A glutamate on one of the target's helices sits at the heart of this site, with hydrogen bonds reaching it from the framework and two loops of a nanobody. The target is a DUF4180 domain-containing protein from Providencia, possibly just one domain of it.

The target sequence is: MNYQIVTINESPTLIFQNLPTQINDLLNLVMDASLTEGIKTIALPVDELAPAFFTLSSGYAGELLQKLTNYAIHTLIIGDIEHVKKQSKPFNDFVLEANKGHSINFINML

The starting nanobody is: EVQLVESGGGVVQPGGSLRLSCVASRITLSSSIMAWYRQTPGNQRDWLATIIGGDLTNYADSVKGRFTVSRDNAKNTVYLQMNSLRPEDTALYYCRDYDNDYWGQGTLVTVSS

Structure prediction before any mutation:
Amino acid sequence: MNYQIVTINESPTLIFQNLPTQINDLLNLVMDASLTEGIKTIALPVDELAPAFFTLSSGYAGELLQKLTNYAIHTLIIGDIEHVKKQSKPFNDFVLEANKGHSINFINML
Amino acid sequence: EVQLVESGGGVVQPGGSLRLSCVASRITLSSSIMAWYRQTPGNQRDWLATIIGGDLTNYADSVKGRFTVSRDNAKNTVYLQMNSLRPEDTALYYCRDYDNDYWGQGTLVTVSS
Repeated sequence: MNYQIVTINESPTLIFQNLPTQINDLLNLVMDASLTEGIKTIALPVDELAPAFFTLSSGYAGELLQKLTNYAIHTLIIGDIEHVKKQSKPFNDFVLEANKGHSINFINML
Repeated sequence: EVQLVESGGGVVQPGGSLRLSCVASRITLSSSIMAWYRQTPGNQRDWLATIIGGDLTNYADSVKGRFTVSRDNAKNTVYLQMNSLRPEDTALYYCRDYDNDYWGQGTLVTVSS
């Protein structure tokens, strides 16, 4: 299980890699790392997120993001999502609206 | 099939309050992404607030501090509590389910003296 600590936007951030596909395994990975390091800002690479995350009707994104935020974790989703945004108006609208807040942000690059 | 039914609209004086309800069928709201929008004649629907899962919320600047979105999963219902209403809040109010890209029929709110 792999993460590294990098400063992003003046905050120490856990950048994850080799993400498990199953949502509970991903949540356990993130929670264990956050508790161990005392860091509440995480970054999840777009290229490693399960495809279900990008299919809003799967419920994956809503469940993952709500649970992370319940543990006071600020979640960055990192990478190019333009293709997904063009294919799904509700996903595009969700990204724009999430980025107006400070719990979940989609950014192209660190 | 998913249905979203808004209710609670009506006529209220400036400074008043209303609570809108959006009852959903055939979806599990605990993990869904839901939002409230409003629309005036001849304009696009304006986003007001989003709720993700049980209590993760974001608000448009125009309503922040006056409107509160919440959800009751046992009732499969999303609420919009609107306080300190102004004449410019007059609109048709919609709820939206992002997961299935569905909209309700709308409920009319009129703020006038």

Numbering runs sequentially along each chain, not by an antibody scheme. That glutamate is the target's Glu97, and its neighbours include Pro90, Asp93 and Phe94. Every structure and every effect on binding here comes from computer prediction, not measurement. Mutations are always in the nanobody, and each variant is built on and compared with the reference, the best design so far.

## Two aspartates

What do D55S and D99N do together? Asp55 in CDR2 grazes the target's Gln66 and Asn70, while Asp99 in CDR3 rests against its Leu56.

The variant ranks better and becomes the reference. Ser55 hydrogen-bonds to the target's Asn70. Asn99 keeps the Leu56 contact, hydrogen-bonds to that residue's backbone and pairs backbone to backbone with the target's Ser57. An amide can donate a hydrogen bond where a carboxylate cannot, though this variant alone cannot divide the credit.

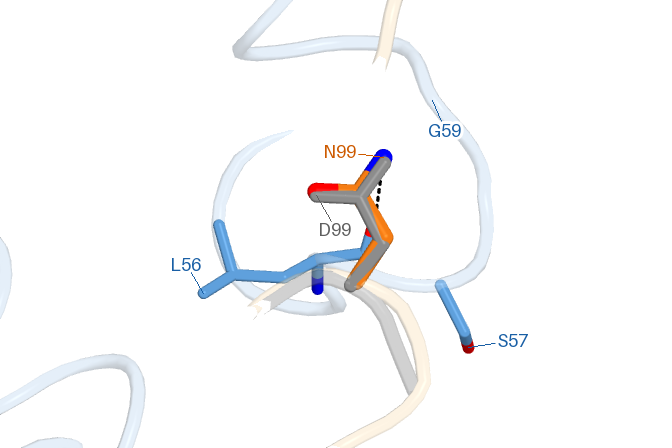
D99N beside the target's Leu56, Ser57 and Gly59, with the old side chain gray, the new one orange and target residues blue. The close-ups each come from a single predicted structure, whose polar contacts are dashed; the discussion ignores those that don't recur across predictions.

## Two isoleucines

How does the design respond to I33K with I52S? Ile33 in CDR1 and Ile52 in CDR2 both lean on the target's Phe94, and Ile52 also meets its Gly62 and Gln66.

Computed binding drops sharply, and no reliable pose emerges. A charge and a small hydroxyl are probably poor cover for an aromatic ring, though either mutation could be responsible.

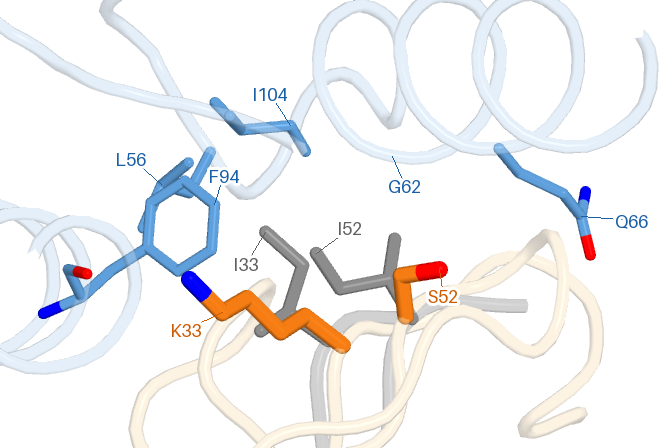
I33K and I52S laid onto the reference pose, near the target's Gly62, Gln66 and Phe94.

## Isoleucine at 101

What happens with D101I? Asp101 in CDR3 lies against the target's Pro90.

This is a far poorer predicted binder, with no dependable placement. A hydrophobic residue might seem a natural partner for proline, so that contact does not explain the loss.

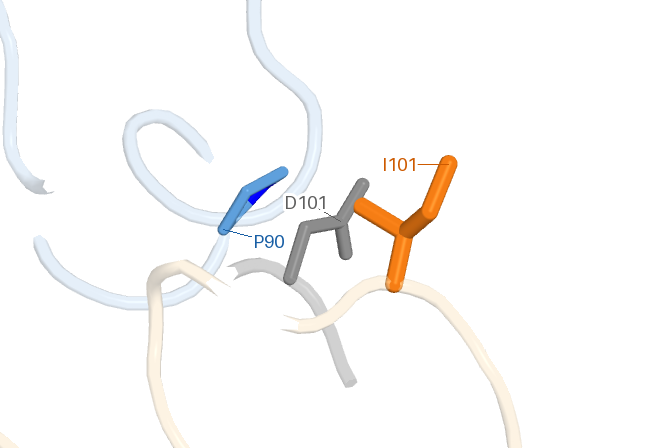
D101I laid onto the reference pose, beside the target's Pro90.

## Positions 52 and 54

What about I52M with G54D, both in CDR2? Ile52 touches the target's Gly62, Gln66 and Phe94, and the backbone of Gly54 hydrogen-bonds to that same Gln66.

The pair ranks worse. Met52 keeps Gly62 and Phe94 but trades Gln66 for the target's Leu65, and Asp54 only brushes Gln66. A looser hold on this glutamine may be the cost.

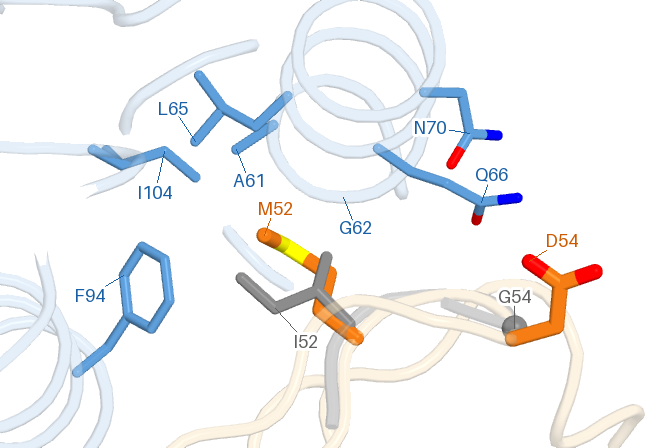
I52M and G54D among the target's Gly62, Leu65, Gln66 and Phe94.

## Around the glutamate

Where do N58L and Y98E lead? Asn58 in CDR2 hydrogen-bonds to the backbone of the target's Glu97. Tyr98 in CDR3 also bonds to Glu97 and lies against the target's Pro90 and Asp93.

The modelled interaction gets much weaker, and the pose is uncertain. Leucine has no polar side chain to offer, and Glu98 would bring negative charge close to two target acids. Either could hurt.

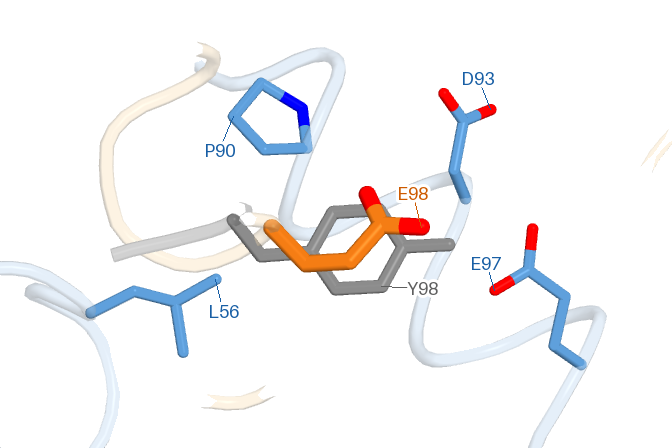
Y98E laid onto the reference pose, near the target's Pro90, Asp93 and Glu97.

## Lysine at 99

How does N99K fare? Asn99 makes hydrogen bonds to the main chain of the target's Leu56 and Ser57.

It ranks far worse, without a trustworthy pose. Lysine can donate hydrogen bonds too, but it is probably too long for a spot so close to the target's backbone.

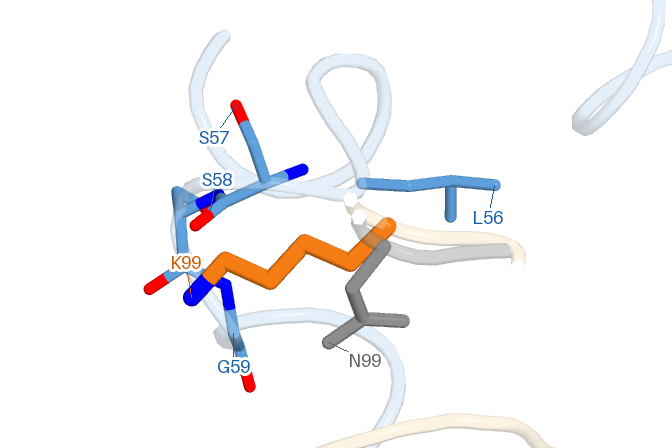
N99K laid onto the reference pose, beside the target's Leu56, Ser57, Ser58 and Gly59.

## Tyrosine at 100

What does N100Y change? Asn100 in CDR3 has no consistent contact with the target.

Computed binding goes up, and this variant is the new reference. Tyr100 settles against the target's Ser57. The larger ring apparently spans a gap that asparagine leaves open.

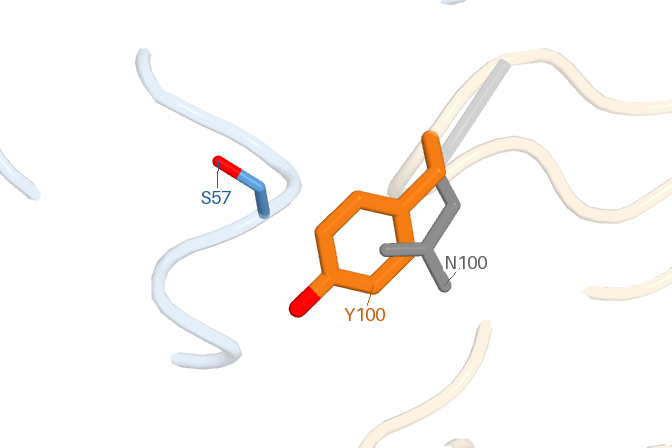
N100Y next to the target's Ser57.

## Aspartate at 55

What if S55D restores the starting residue? Ser55 hydrogen-bonds to the target's Asn70.

The ranking is about the same, so the reference keeps its serine. Asp55 loses the bond and merely skims the target's Gln66 and Asn70. That bond seems to matter little, which suggests D99N supplied most of the gain when the two aspartates were replaced.

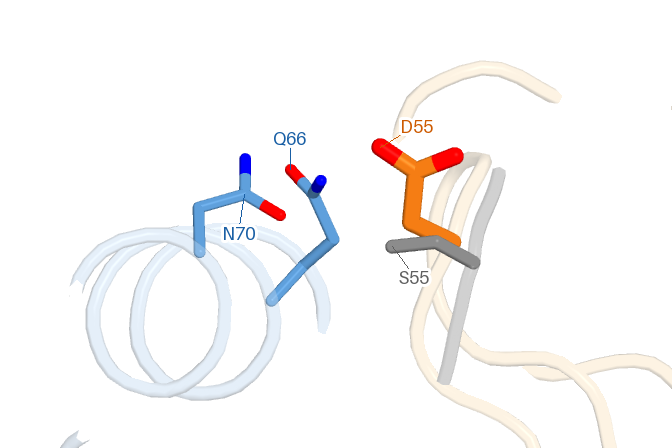
S55D near the target's Gln66 and Asn70.

## Leucine at 101

Does D101L behave differently from the isoleucine? Once more, the outgoing Asp101 touches the target's Pro90.

Computed binding again falls steeply, leaving no credible pose. Moving the branch point along the side chain does not help, so the problem probably goes beyond isoleucine's shape.

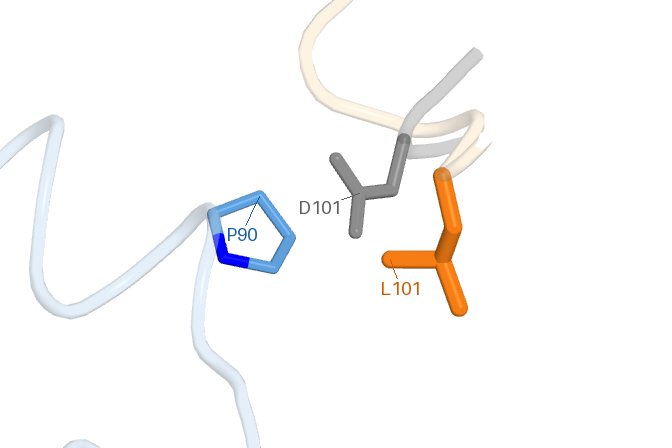
D101L laid onto the reference pose, beside the target's Pro90.

## Two CDR3 aromatics

What comes of R96Y with Y100F? Arg96 forms a salt bridge with the target's Asp93 and touches its Pro90, while Tyr100 rests on its Ser57.

The result is a much poorer predicted binder that cannot be placed with confidence. Losing the charge pair is the likelier cause, since phenylalanine keeps the ring at 100, but the two effects are not separated.

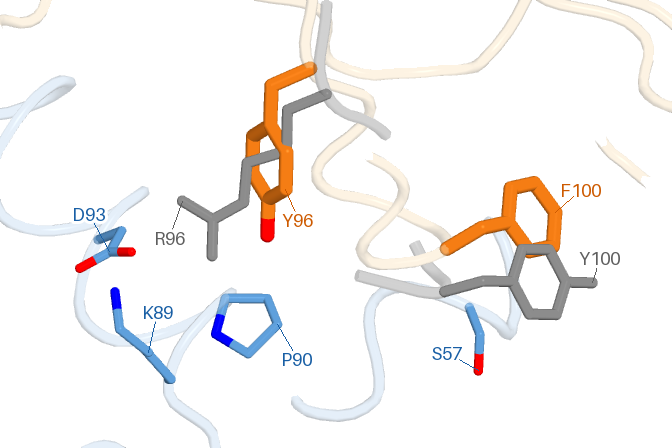
R96Y and Y100F with the target's Ser57, Lys89, Pro90 and Asp93.

## Arginine at 53

What is the effect of G53R? Gly53 in CDR2 makes only glancing contact with the target's Gln66.

The variant ranks far worse and finds no convincing pose. Light contact need not mean free space: glycine may let the loop approach the target's helix more closely than arginine allows.

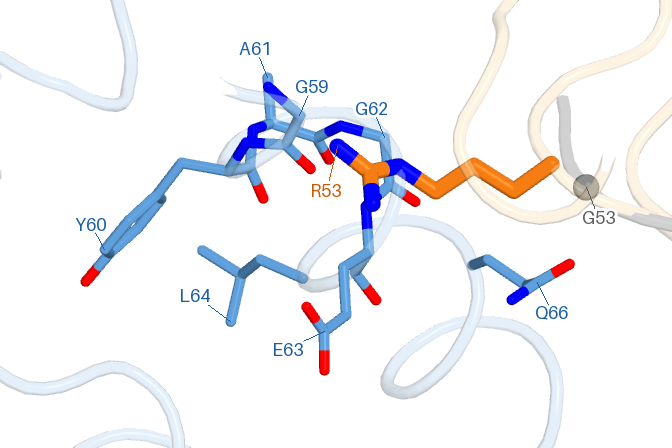
G53R laid onto the reference pose, near the target's Gly62, Glu63 and Gln66.

## Valine at 98

How much does Y98V matter? Tyr98 lies across the target's Pro90, Asp93, Phe94 and Glu97, and hydrogen-bonds to Glu97.

The modelled interaction weakens greatly, and no pose is well supported. Valine is presumably too short to cover this stretch of helix, and it has no hydroxyl for the glutamate.

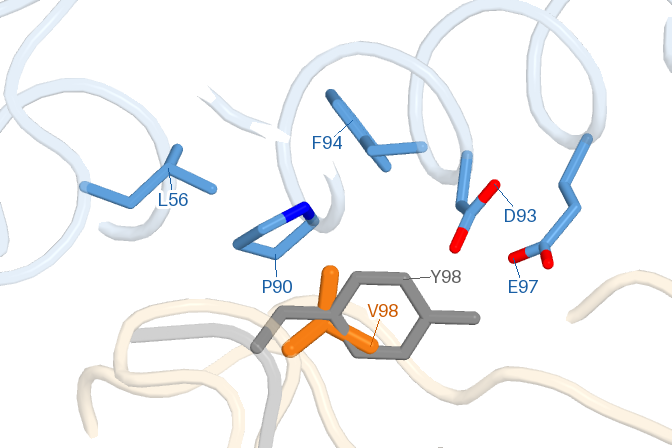
Y98V laid onto the reference pose, facing the target's Pro90, Asp93, Phe94 and Glu97.

## Neighbours at 98 and 99

And Y98W with N99I? Tyr98 covers the target's helix from Pro90 to Glu97, while Asn99 bonds to the backbone of its Leu56 and Ser57.

Computed binding goes far down, with the placement unresolved. Tryptophan is bulkier and holds its donor in a different spot, and isoleucine has no amide. Either or both may be to blame.

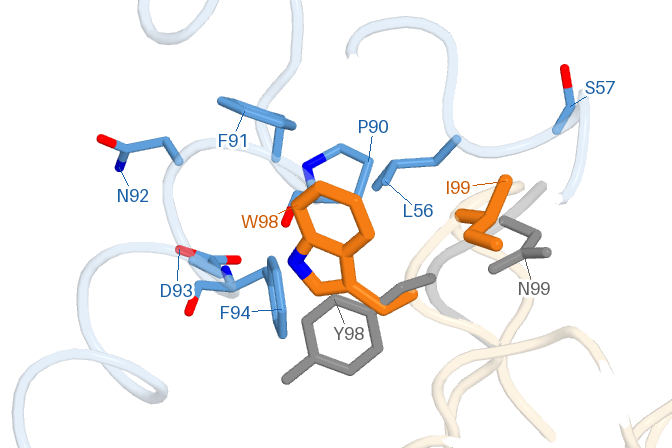
Y98W and N99I laid onto the reference pose, near the target's Leu56, Ser57, Pro90, Asp93 and Phe94.

## Methionine at 53

How does the uncharged, flexible side chain of G53M do? The glycine it replaces just grazes the target's Gln66.

It ranks far worse. Met53 does reach the target's Gly62, Glu63 and Gln66, while the nanobody's Ser55 swaps its bond to Asn70 for a backbone hydrogen bond to Gln66. The added bulk seems to nudge the loop, and new contacts do not compensate.

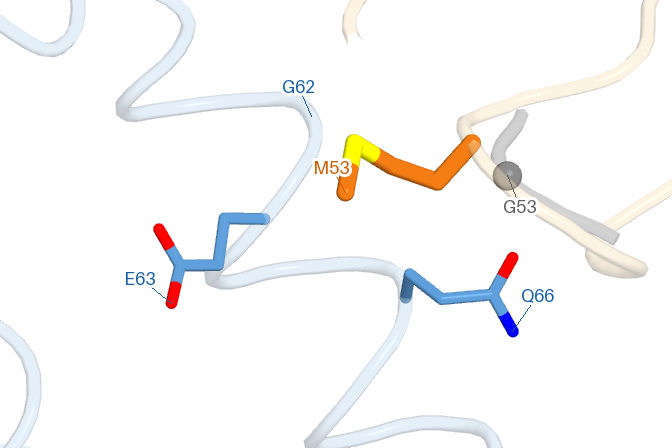
G53M against the target's Gly62, Glu63 and Gln66.

## Glutamate at 101

What if the charge is kept, with D101E? Asp101, against the target's Pro90, is just one methylene shorter.

Even this is a far poorer predicted binder, lacking a reliable pose. Charge alone is evidently not enough. Aspartate's exact geometry may support CDR3, perhaps through the nanobody's own Arg96, but the target contacts cannot confirm that.

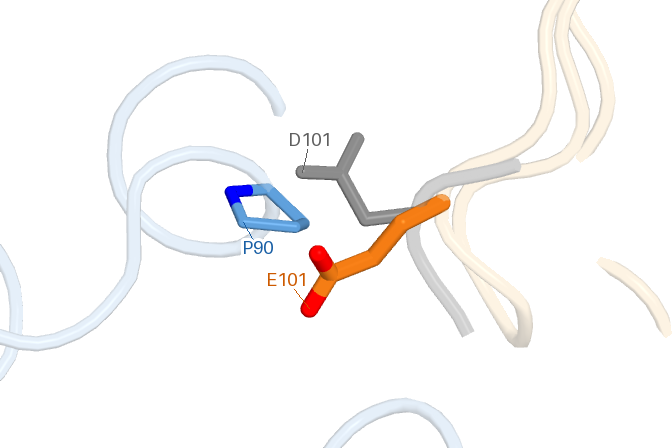
D101E beside the target's Pro90.

## Positions 53 and 96

What do G53S and R96N bring? Gly53 brushes the target's Gln66, and Arg96 touches its Pro90 and pairs with its Asp93.

The modelled interaction is much weaker, and the pose is in doubt. Asparagine cannot make the salt bridge, but position 53 is also sensitive, so neither mutation can be singled out.

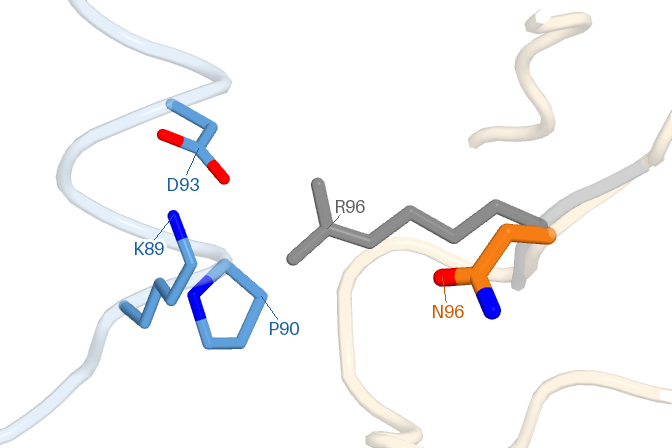
R96N laid onto the reference pose, near the target's Lys89, Pro90 and Asp93.

## Phenylalanine at 56

What does L56F do? The nanobody's Leu56, in CDR2, sits against the target's Thr69 and Ile104.

This is a better predicted binder, and it takes over as the reference. Phe56 keeps both contacts and adds the target's Phe94, Ala98 and Ser103. The nanobody's Thr50 now meets Phe94 too, while Ser55 touches the target's Thr69 and bonds to the backbone of its Gln66. The ring probably fills a largely hydrophobic hollow that leucine only partly occupies.

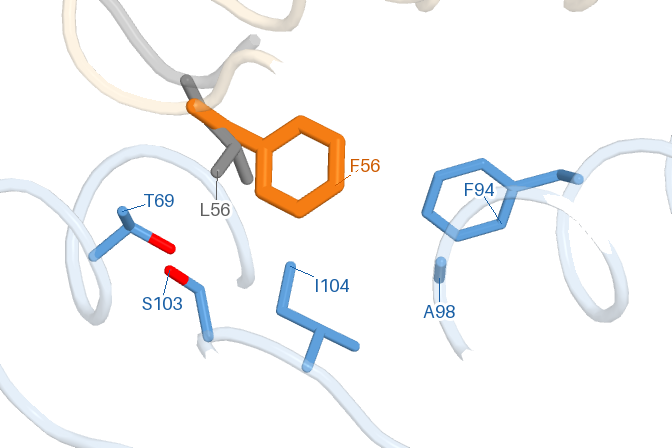
L56F among the target's Thr69, Phe94, Ala98, Ser103 and Ile104.

## Positions 53 and 98

How do G53N and Y98F combine? Gly53 skims the target's Gln66, and Tyr98 spans its Pro90, Asp93 and Phe94 while hydrogen-bonding to Glu97.

The variant ranks far worse. Asn53 bonds to the target's Thr69, Asn70 and Gln66 backbone, and CDR1 gains contacts, but the nanobody's Thr50, Ile52 and Ser55 each lose one. Phe98 keeps much of its packing and reaches the target's Leu56, yet lets go of Glu97. The missing hydroxyl, a rearranged CDR2 or both could outweigh the new bonds.

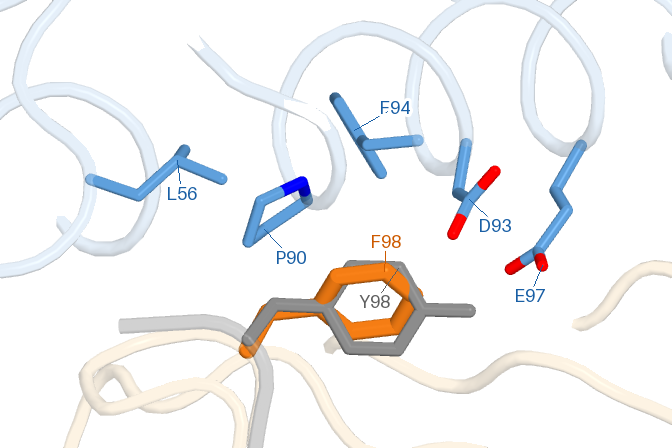
Y98F with the target's Leu56, Pro90, Asp93, Phe94 and Glu97.

## Proline at 99

What follows from N99P? Asn99 touches the target's Leu56 and hydrogen-bonds to the backbone there and at Ser57.

Computed binding drops a long way. The pose shifts, and Pro99 makes no lasting contact. The nanobody's Phe56 leaves the target's Phe94 and Ala98, and Ser55 loses its bond to Gln66. Proline has neither a side-chain amide nor a backbone NH, and its rigidity may reshape CDR3.

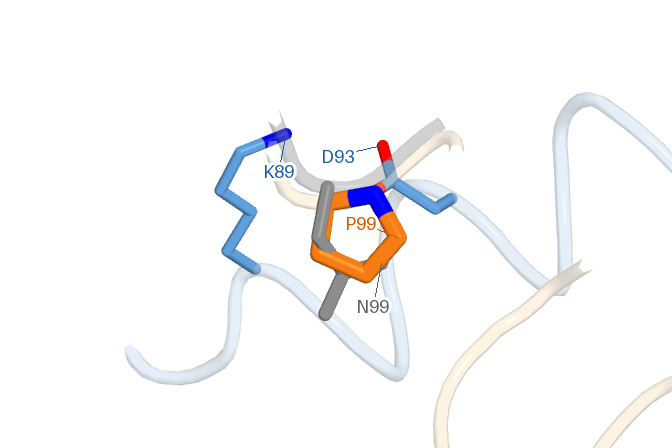
N99P with the old binder laid onto the new pose, near the target's Lys89 and Asp93.

## What this target wants

The best design carries D55S, L56F, D99N and N100Y. It ranks far better than the start, and its predicted interface is confident.

Its sequence is: EVQLVESGGGVVQPGGSLRLSCVASRITLSSSIMAWYRQTPGNQRDWLATIIGGSFTNYADSVKGRFTVSRDNAKNTVYLQMNSLRPEDTALYYCRDYNYDYWGQGTLVTVSS

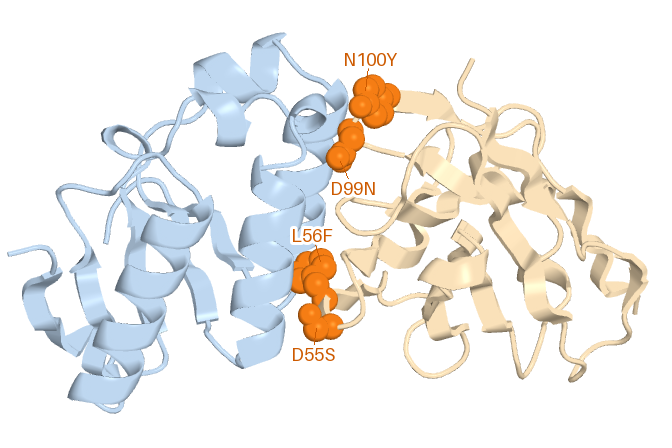
The whole final complex, with the target pale blue, the nanobody pale orange and side chains that differ from the start as orange spheres.

The predictions favor hydrogen-bond donors around the target's Glu97, supplied by the nanobody's Tyr37, Trp47, Thr50, Asn58 and Tyr98. They favor hydrophobic cover for the target's Phe94, from Ile33, Ile52 and an aromatic ring at nanobody position 56 that also reaches the target's Ile104.

In CDR3, the preferred set is arginine at 96 opposite the target's Asp93, tyrosine at 98 along the helix, asparagine at 99 against the target's backbone, tyrosine at 100 on its Ser57 and aspartate at 101. The evidence for Arg96, Ile33, Ile52 and Asn58 comes from paired mutations, and the framework contacts are untested. Position 55 accepts serine or aspartate about equally, at least before Phe56 is added.

The predictions argue against adding a side chain at nanobody position 53, shrinking Tyr98, putting lysine or proline at 99, and replacing Asp101, even with glutamate.